# Designing a Minibinder Against Ribosomal Protein bS20

An arginine-rich surface poses an awkward chemical problem. Each arginine ends in a charged, well-hydrated group carried on a flexible hydrocarbon stalk, and a binder must repay the cost of both displacing its water and restricting its motion. The helical site studied here mixed such residues with aliphatic, amide and acidic side chains. It belonged to small ribosomal subunit protein bS20 from the Cyanobacteriota/Melainabacteria group.

Every structure and binding outcome described here was computed rather than measured.

Target sequence: MANIKSAKKRIEVAERNRKRNVFFKSSVRTAIRRVNEALVAYDENKDADAVKAALSKVFSLIDRCVLKGIYHKNTAARYKSRANQRVKLRLTAS

Starting 65-residue minibinder: EVELQRRAVNRLLANPRISADARSKLEAILRGVNGADDEDDDRIYELWMAIDKVTVQIKAEERAQ

Co-folded model of the target and the binder:
């Protein structure tokens, strides 16, 4: 029995998963960047709704990563908590 | 992400009127950013939180004079 075919399939599956994970993680990074931009604009325009909308998108994308098995739920909870604390901190410090 | 963090920290450091405490914290954050792996999401997100905390401290200290 050749074990090479099973090993090759494992490599192909692992590579497909890696590419998918990079794509979704990059989407979360993009959403975090939009929160950063909204927070910088908030210093001048005080538009809390724009910041909250950007934060909501971060939560939505993180939740999708949990549903697709890309993030463990503990990792997602930590990232959401940090993002929420950042927004709360910046908005209440006016 | 690391480059964006470095720019944000250096922008804050360019203000000569920040307290010595705020400056010390920013310099520690900058050392963390310079040593960070841009693919280490957990570290990157932790550094953004640290930057925001010092930003708020600077604003509070400016109001207090």
């Amino acid at each position: 029995m050749a074990n090479i075919k099973s090993a090759k399939k494992r490599i192909e599956v692992a590579e497909r998963n890696r590419k998918r994970n990079v794509f979704f993680k990059s989407s979360v990074r993009t959403a975090i960047r939009r929160v950063n931009e909204a927070l910088v604009a908030y210093d001048e325009n005080k538009d809390a709704d724009a910041v909250k909308a950007a934060l909501s998108k971060v939560f939505s994308l993180i939740d999708r990563c949990v549903l697709k098995g890309i993030y463990h739920k503990n990792t997602a909870a930590r990232y959401k908590s940090r993002a929420n604390q950042r927004v709360k901190l910046r908005l209440t410090a006016s | 992400e690391v480059e964006l963090q470095r720019r944000a920290v250096n922008r804050l450091l360019a203000n000569p009127r920040i307290s010595a405490d705020a400056r010390s914290k920013l310099e520690a954050i900058l050392r963390g950013v310079n040593g960070a792996d841009d693919e280490d999401d957990d570290r990157i997100y932790e550094l953004w939180m640290a930057i925001d905390k010092v930003t708020v401290q600077i604003k509070a200290e400016e109001r207090a004079q």

A script chose the edits, and each mutant was made from, and compared with, the best design so far, called the incumbent. Edited residues always belong to the binder, and the partners they contact belong to the target.

## 1. Tyr45 to Leu and Arg63 to Ala

In the binder's third helix, Tyr45 lay against target Ile32 and Tyr79, and Arg63 hydrogen-bonded to the backbone of Ala93. When the edits were modeled, the complex was destabilized, and the starting design was kept.

Leu45 reached only Tyr79, Ala63 had no stable partner, and binder Asp38 lost its salt bridge to target Arg29. Either shortened side chain could have been responsible.

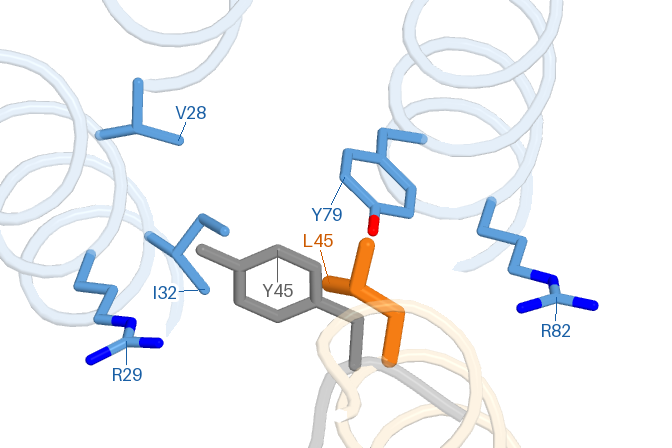
Tyr45 to Leu, with the old side chain gray, the new one orange and target residues, including Ile32 and Tyr79, blue. In every panel, a dashed line is a polar contact in that particular model; the discussion ignores those that don't recur across predictions.

## 2. Ile44 to Tyr and Val56 to Ile

On the same helix, Ile44 grazed target Arg29, while Val56 rested on Leu89, Arg90 and Ala93. Applied to the incumbent, these edits were predicted to disfavor binding and were dropped.

Tyr44 packed against Arg29 and Ile32, and Ile56 kept the valine's partners. The added bulk apparently did not compensate for other changes, which again included loss of the bridge from binder Asp38 to Arg29.

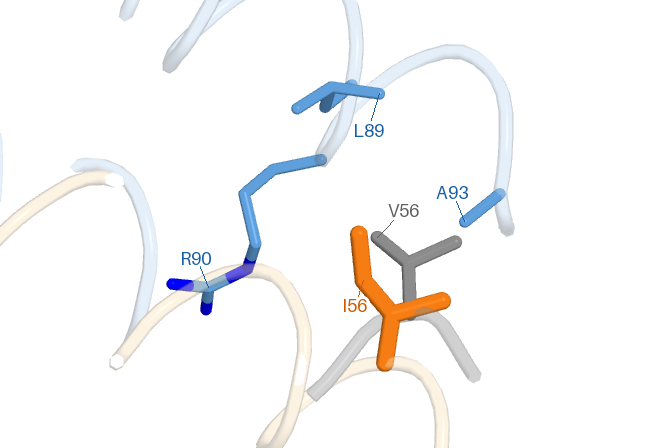
Val56 to Ile beside target Leu89, Arg90 and Ala93.

## 3. Leu4 to Lys, Asp38 to Ile and Lys59 to Ser

Leu4, in the first helix, touched target Arg33. Loop residue Asp38 held Arg29 by a salt bridge and a backbone hydrogen bond, and third-helix Lys59 paired with Asp43. The edits made the design bind worse in the prediction, so the incumbent stood.

Lys4 formed a salt bridge with Glu37, but Ile38 and Ser59 had no lasting contacts. The new ion pair probably did not repay those surrendered.

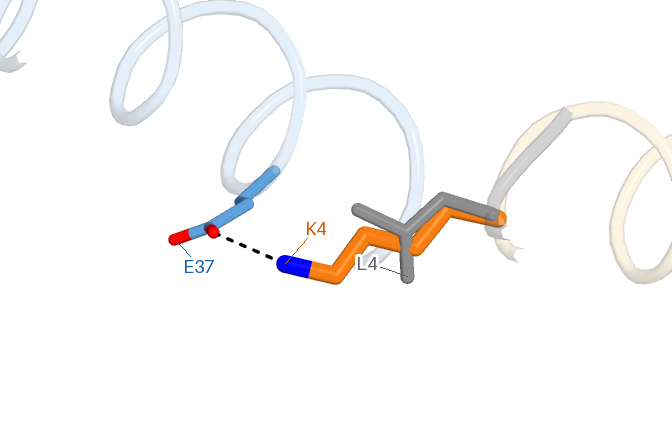
Leu4 to Lys near target Glu37, with the old binder laid onto the new pose.

## 4. Glu1 to Met and Ala8 to Tyr

Terminal Glu1 lay against target Arg29, and first-helix Ala8 had no regular partner. With these edits, predicted binding improved, and the mutant became the incumbent.

Met1 reached Ile32 as well as Arg29, while Tyr8 brushed Val40 and Arg90. Covering nonpolar surface may have supplied the gain, although neither edit was tested alone. Binder Asp38 lost its hold on Arg29 here too, so that interaction was evidently dispensable.

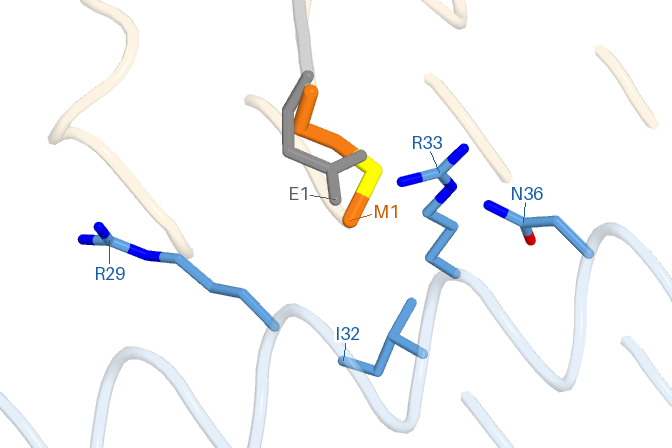
Glu1 to Met with target Arg29, Ile32, Arg33 and Asn36.

## 5. Tyr8 to Asp and Thr55 to Glu

Tyr8 made only glancing contact with target Val40 and Arg90, as third-helix Thr55 did with Arg90. When the acidic replacements were modeled, the complex was greatly destabilized, and neither was kept.

No reliable pose emerged, so contacts could not explain the result. Adding negative charge near an arginine was not in itself enough.

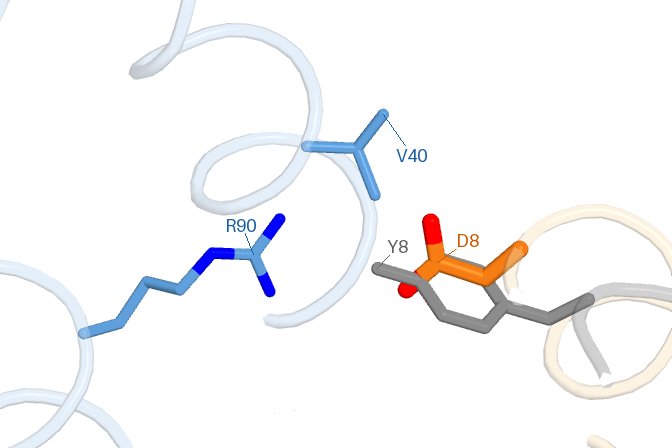
Tyr8 to Asp with target Val40 and Arg90.

## 6. Val9 to Ile and Thr55 to Ile

First-helix Val9 made no persistent contact, and Thr55 only skimmed target Arg90. Applied to the incumbent, the pair strongly favored predicted binding and was carried forward.

Ile55 packed against Arg90, while Ile9 still had no partner. Binder Leu4 gained target Asn36 and Glu37, and binder Met1 exchanged Arg29 for Arg33. Isoleucine plausibly suited the hydrocarbon stalk of Arg90, but Ile9 might also have helped by adjusting how the first helix sat.

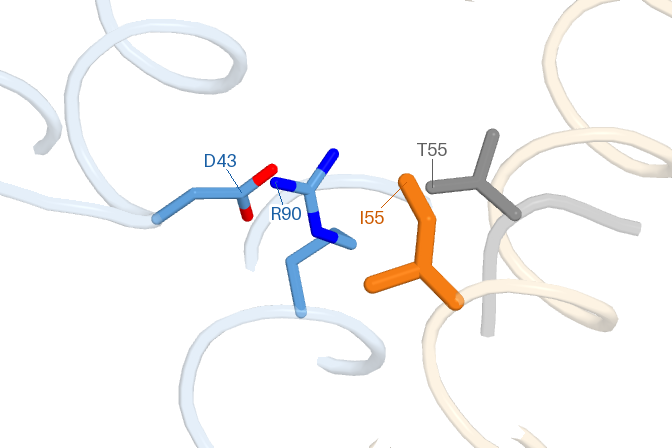
Thr55 to Ile beside target Asp43 and Arg90.

## 7. Asp37 to Ser, Tyr45 to His and Asp52 to Leu

Loop residue Asp37 had no stable partner. Tyr45 by now lay against target Arg82 and Arg86 and hydrogen-bonded to Gln85, while third-helix Asp52 formed salt bridges with Arg86 and Arg90. The edits yielded a better predicted binder, which became the incumbent.

His45 retained Arg82 and hydrogen-bonded to both Gln85 and Arg86. Leu52 nestled among Arg86, Leu89 and Arg90, and Ser37 remained unengaged. A close approach of like charges, binder Arg7 and target Arg33, also disappeared. Nonpolar packing may have more than replaced the salt bridges, though the credit could not be divided.

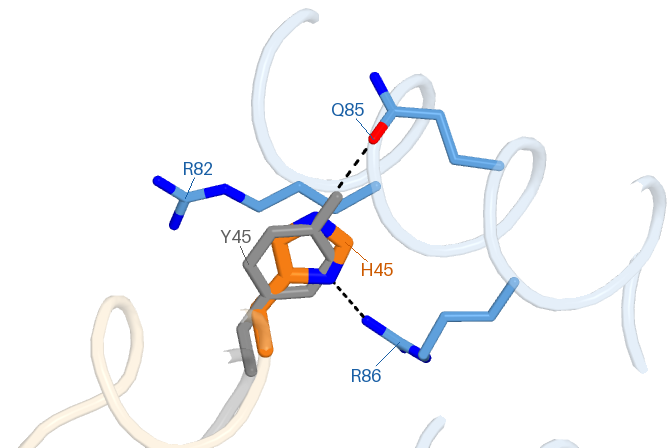
Tyr45 to His with target Arg82, Gln85 and Arg86.

## 8. Met1 to Phe and Met49 to Gly

Met1 touched target Ile32 and Arg33, and third-helix Met49 stretched across Gln85, Arg86 and Leu89. For this pair, computed binding worsened, and both methionines were retained.

Phe1 contacted Arg29 and Arg33 but not Ile32, Gly49 scarcely reached Leu89, and binder His45 lost its bond to Gln85. Glycine probably left a packing gap and may have loosened the helix.

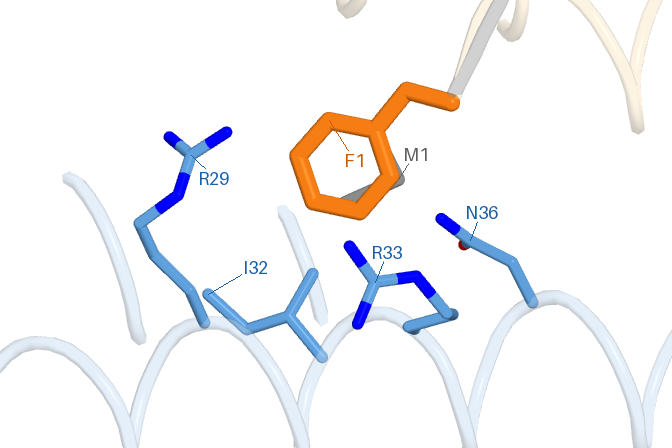
Met1 to Phe with target Arg29, Ile32, Arg33 and Asn36.

## 9. Asp42 to Leu, His45 to Leu and Trp48 to Glu

Along the third helix, Asp42 paired with target Arg82, His45 bonded to Gln85 and Arg86, and Trp48 covered Asn36, Val40 and Arg86. When the edits were modeled, the complex was severely destabilized, leaving the incumbent in place.

The binder could not be placed with confidence. Removing a charge partner, a hydrogen-bonding ring and a broad aromatic surface together presumably cost too much.

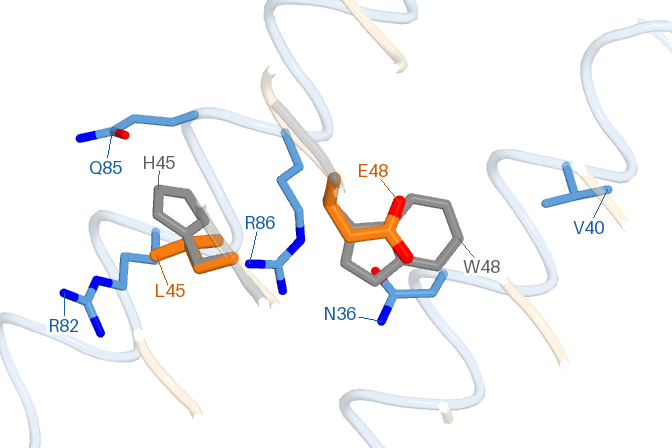
His45 to Leu and Trp48 to Glu, overlaid on the earlier pose, with target Asn36, Val40, Gln85 and Arg86.

## 10. Leu12 to Val, His45 to Arg and Arg63 to Thr

First-helix Leu12 grazed target Asp43, and Arg63 brushed Ala93 and Ser94, whereas His45 engaged Arg82, Gln85 and Arg86. Applied to the incumbent, the edits heavily disfavored modeled binding and were discarded.

No dependable pose was found. Repulsion of Arg45 by target Arg82 and Arg86 was a plausible but unconfirmed cause.

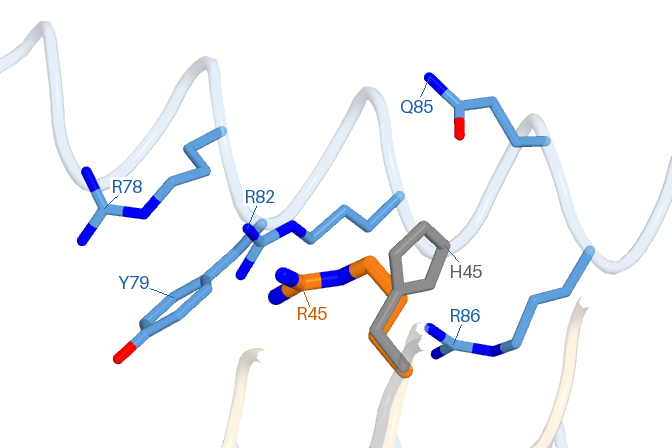
His45 to Arg, overlaid on the earlier pose, near target Arg82, Gln85 and Arg86.

## 11. Leu4 to Lys, His45 to Leu and Trp48 to Glu

Leu4 lay on target Asn36, Glu37 and Val40, Trp48 spanned Asn36, Val40 and Arg86, and His45 bonded to Gln85 and Arg86. The edits made the design a far worse predicted binder, and it was set aside.

The pose was again uncertain. This mutant shared Leu45 and Glu48 with mutant 9, which cast suspicion on that pair without distinguishing between them.

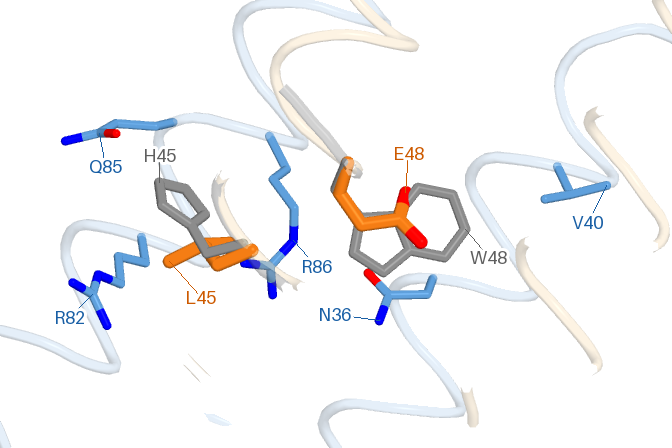
His45 to Leu and Trp48 to Glu, overlaid on the earlier pose, near target Asn36, Val40, Arg82 and Arg86.

## 12. Met1 to Thr, Trp48 to His and Leu52 to Glu

Met1 covered target Ile32 and Arg33, Trp48 reached from Asn36 and Val40 to Arg86, and Leu52 sat among Arg86, Leu89 and Arg90. With these replacements, predicted binding became much worse, and the incumbent held.

Thr1 disengaged, and His48 hydrogen-bonded to Arg86 but gave up Asn36 and Val40. Glu52 touched Leu89 and formed a salt bridge with Arg90. The new polar bonds seemed poor compensation for the lost packing.

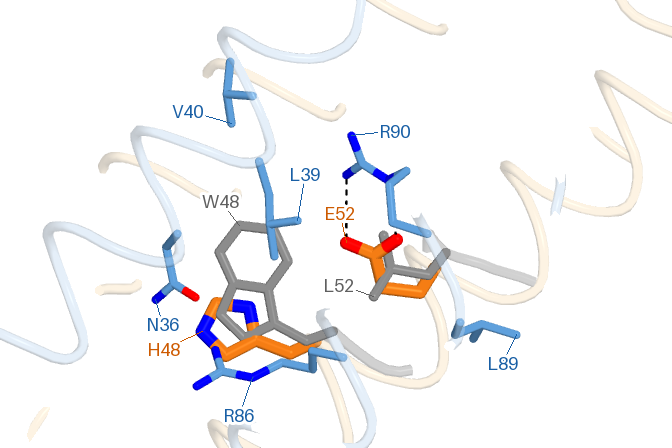
Leu52 to Glu and Trp48 to His with target Asn36, Val40, Arg86, Leu89 and Arg90.

## 13. Met49 to Ile and Ile55 to Trp

Met49 lay across target Gln85, Arg86 and Leu89, and Ile55 leaned on Arg90. When the edits were modeled, the complex was greatly destabilized, so neither was adopted.

The binder shifted position, and neither new residue held a contact. Binder Val56 left Leu89 and Ala93, and binder Arg11 lost its bond to the Val40 backbone. Branching at position 49 or bulk at position 55 may have been incompatible with the previous fit.

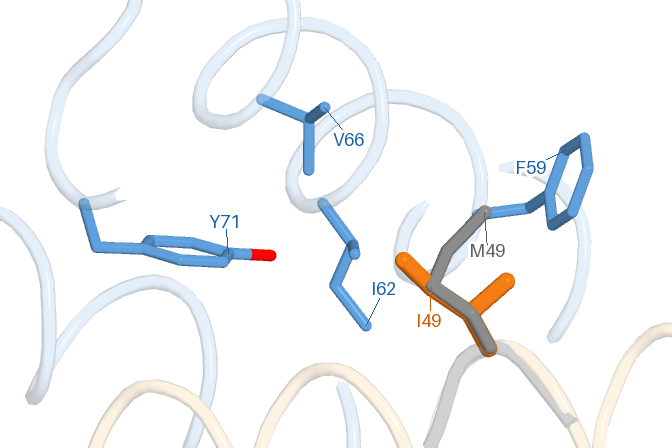
Met49 to Ile, with the old binder laid onto the new pose, and target Phe59, Ile62, Val66 and Tyr71.

## 14. Tyr8 to Ser and Asp42 to Tyr

In this incumbent, Tyr8 packed against target Val40 and Asp43 and hydrogen-bonded to the latter, while Asp42 paired with Arg82. Applied together, the edits were computed to disfavor binding strongly and were rejected.

Without a trustworthy pose, the cause remained open. Serine was probably too short to replace the ring, and Tyr42 lacked the charge for a salt bridge.

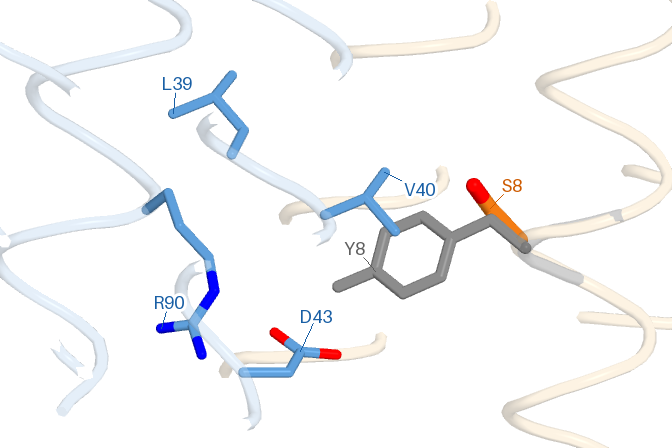
Tyr8 to Ser, overlaid on the earlier pose, with target Leu39, Val40, Asp43 and Arg90.

## 15. Leu4 to Ile and Leu52 to Ala

Leu4 contacted target Asn36, Glu37 and Val40, and Leu52 contacted Arg86, Leu89 and Arg90. The edited design was predicted to bind far worse, and both leucines stayed.

Ile4 lay against Arg33 and Glu37, no longer reaching Asn36 or Val40, and Ala52 retained only Leu89. Since both replacements were nonpolar, shape and reach appeared to matter beyond hydrophobicity alone.

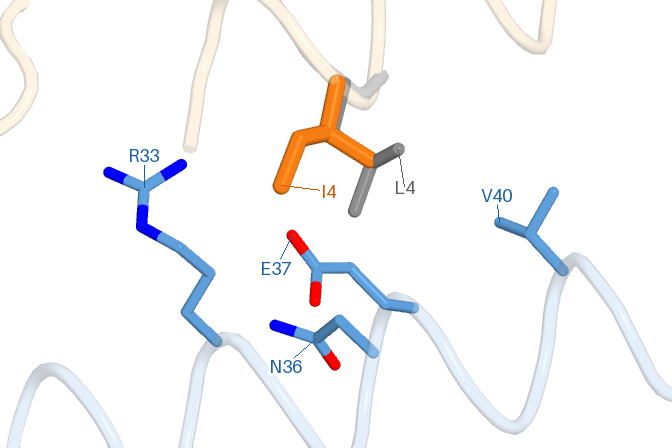
Leu4 to Ile with target Arg33, Asn36, Glu37 and Val40.

## 16. Tyr8 to Phe and His45 to Glu

Tyr8 hydrogen-bonded to target Asp43, and His45 to Gln85 and Arg86, with each ring also contributing packing. For this pair, modeled binding fell sharply, and the incumbent was unchanged.

Phe8 still covered Val40 and Asp43 but had no hydroxyl to offer. Glu45 touched Arg82 and formed a salt bridge with Arg86, without bonding to Gln85. Binder Asp41 also lost its bond to Tyr79, and binder Met49 left Leu89. The missing hydrogen bonds were a likely cause.

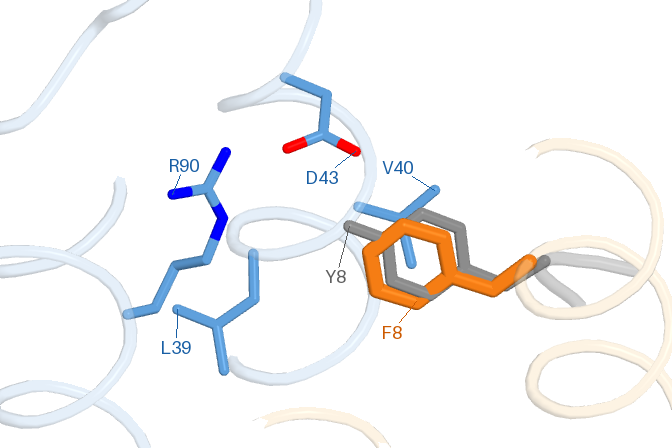
Tyr8 to Phe with target Leu39, Val40, Asp43 and Arg90.

## 17. Asp41 to Glu, His45 to Trp and Ile55 to Trp

Third-helix Asp41 paired with target Arg29 and hydrogen-bonded to Tyr79. His45 sat among Arg82, Gln85 and Arg86, and Ile55 rested on Arg90. When the edits were modeled, the complex was severely destabilized, and none was retained.

No credible pose resulted. Every edit enlarged a side chain, suggesting crowding, and Trp55 had also been present in the displaced mutant 13.

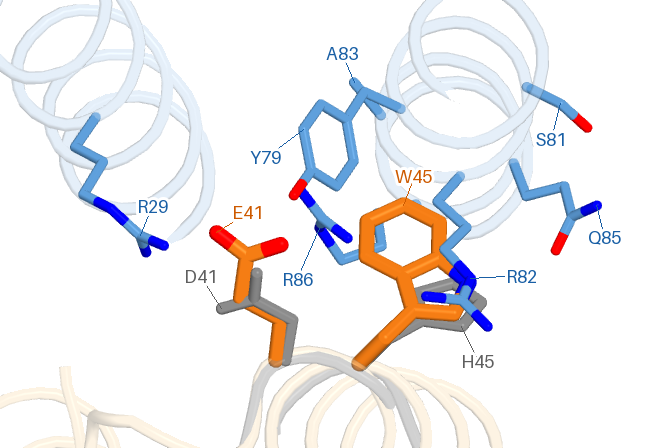
His45 to Trp and Asp41 to Glu, overlaid on the earlier pose, near target Arg29, Tyr79, Arg82, Gln85 and Arg86.

## 18. Tyr8 to Gln, Leu52 to Asp and Ile55 to Val

Tyr8 engaged target Val40 and Asp43, Leu52 covered Arg86, Leu89 and Arg90, and Ile55 touched Arg90. Applied to the incumbent, the edits disfavored predicted binding and were not kept.

Gln8 made only marginal contacts, Val55 stayed on Arg90, and Asp52 regained the original salt bridges to Arg86 and Arg90 but missed Leu89. Binder Leu4 and Arg11 both lost Val40. Charge pairing again seemed unable to offset diminished packing.

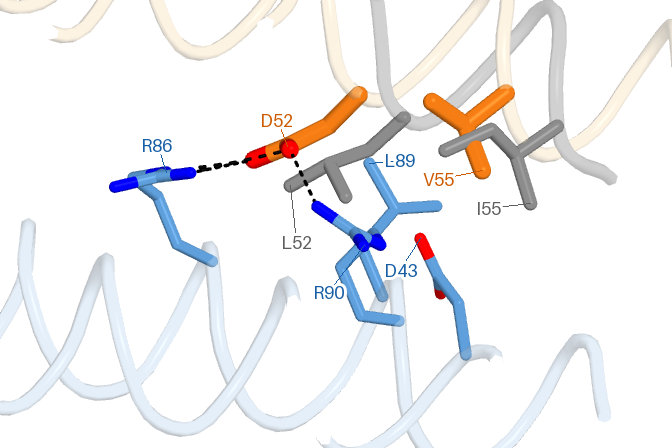
Leu52 to Asp and Ile55 to Val with target Asp43, Arg86, Leu89 and Arg90.

## The best design and what the predictions favored

Mutant 7 was the best overall, with a confidently modeled interface and far better predicted binding than the start. It carried Glu1 to Met, Ala8 to Tyr, Val9 to Ile, Asp37 to Ser, Tyr45 to His, Asp52 to Leu and Thr55 to Ile.

Final sequence: MVELQRRYINRLLANPRISADARSKLEAILRGVNGASDEDDDRIHELWMAILKVIVQIKAEERAQ

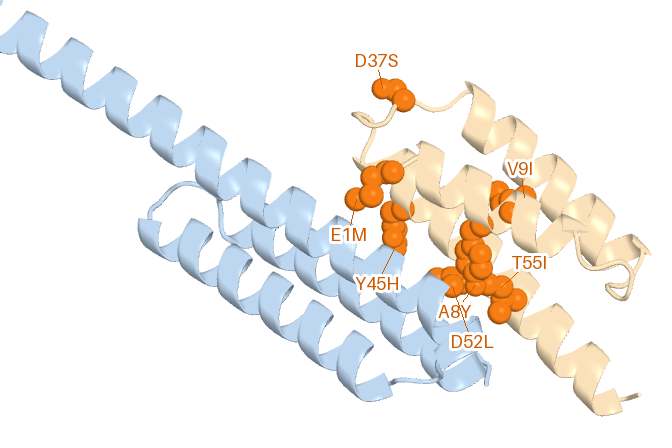
The whole final complex, with the target pale blue, the binder pale orange and side chains that differ from the start as orange spheres.

Because no edit was tested alone, preferences at individual positions remained inferences. The predictions favored a nonpolar face on the binder's third helix, with a broad aromatic Trp48 over target Asn36, Val40 and Arg86, and medium-sized Met49, Leu52, Ile55 and Val56 along the target helix from Gln85 to Ala93. Binder Met1 and Leu4 extended this cover from target Ile32 to Val40.

Polar groups were favored where they met specific partners: binder His45 with target Gln85 and Arg86, binder Tyr8 and Arg11 with target Asp43, and binder Asp41 and Asp42 with target Arg29 and Arg82, respectively.

The predictions argued against acids at binder positions 8, 45, 48, 52 and 55, small residues at 8, 49 and 52, and tryptophan at 45 or 55. Despite its positive charge, this site appeared to prefer close packing along Arg86 and Arg90, bordered by well-placed hydrogen bonds and salt bridges.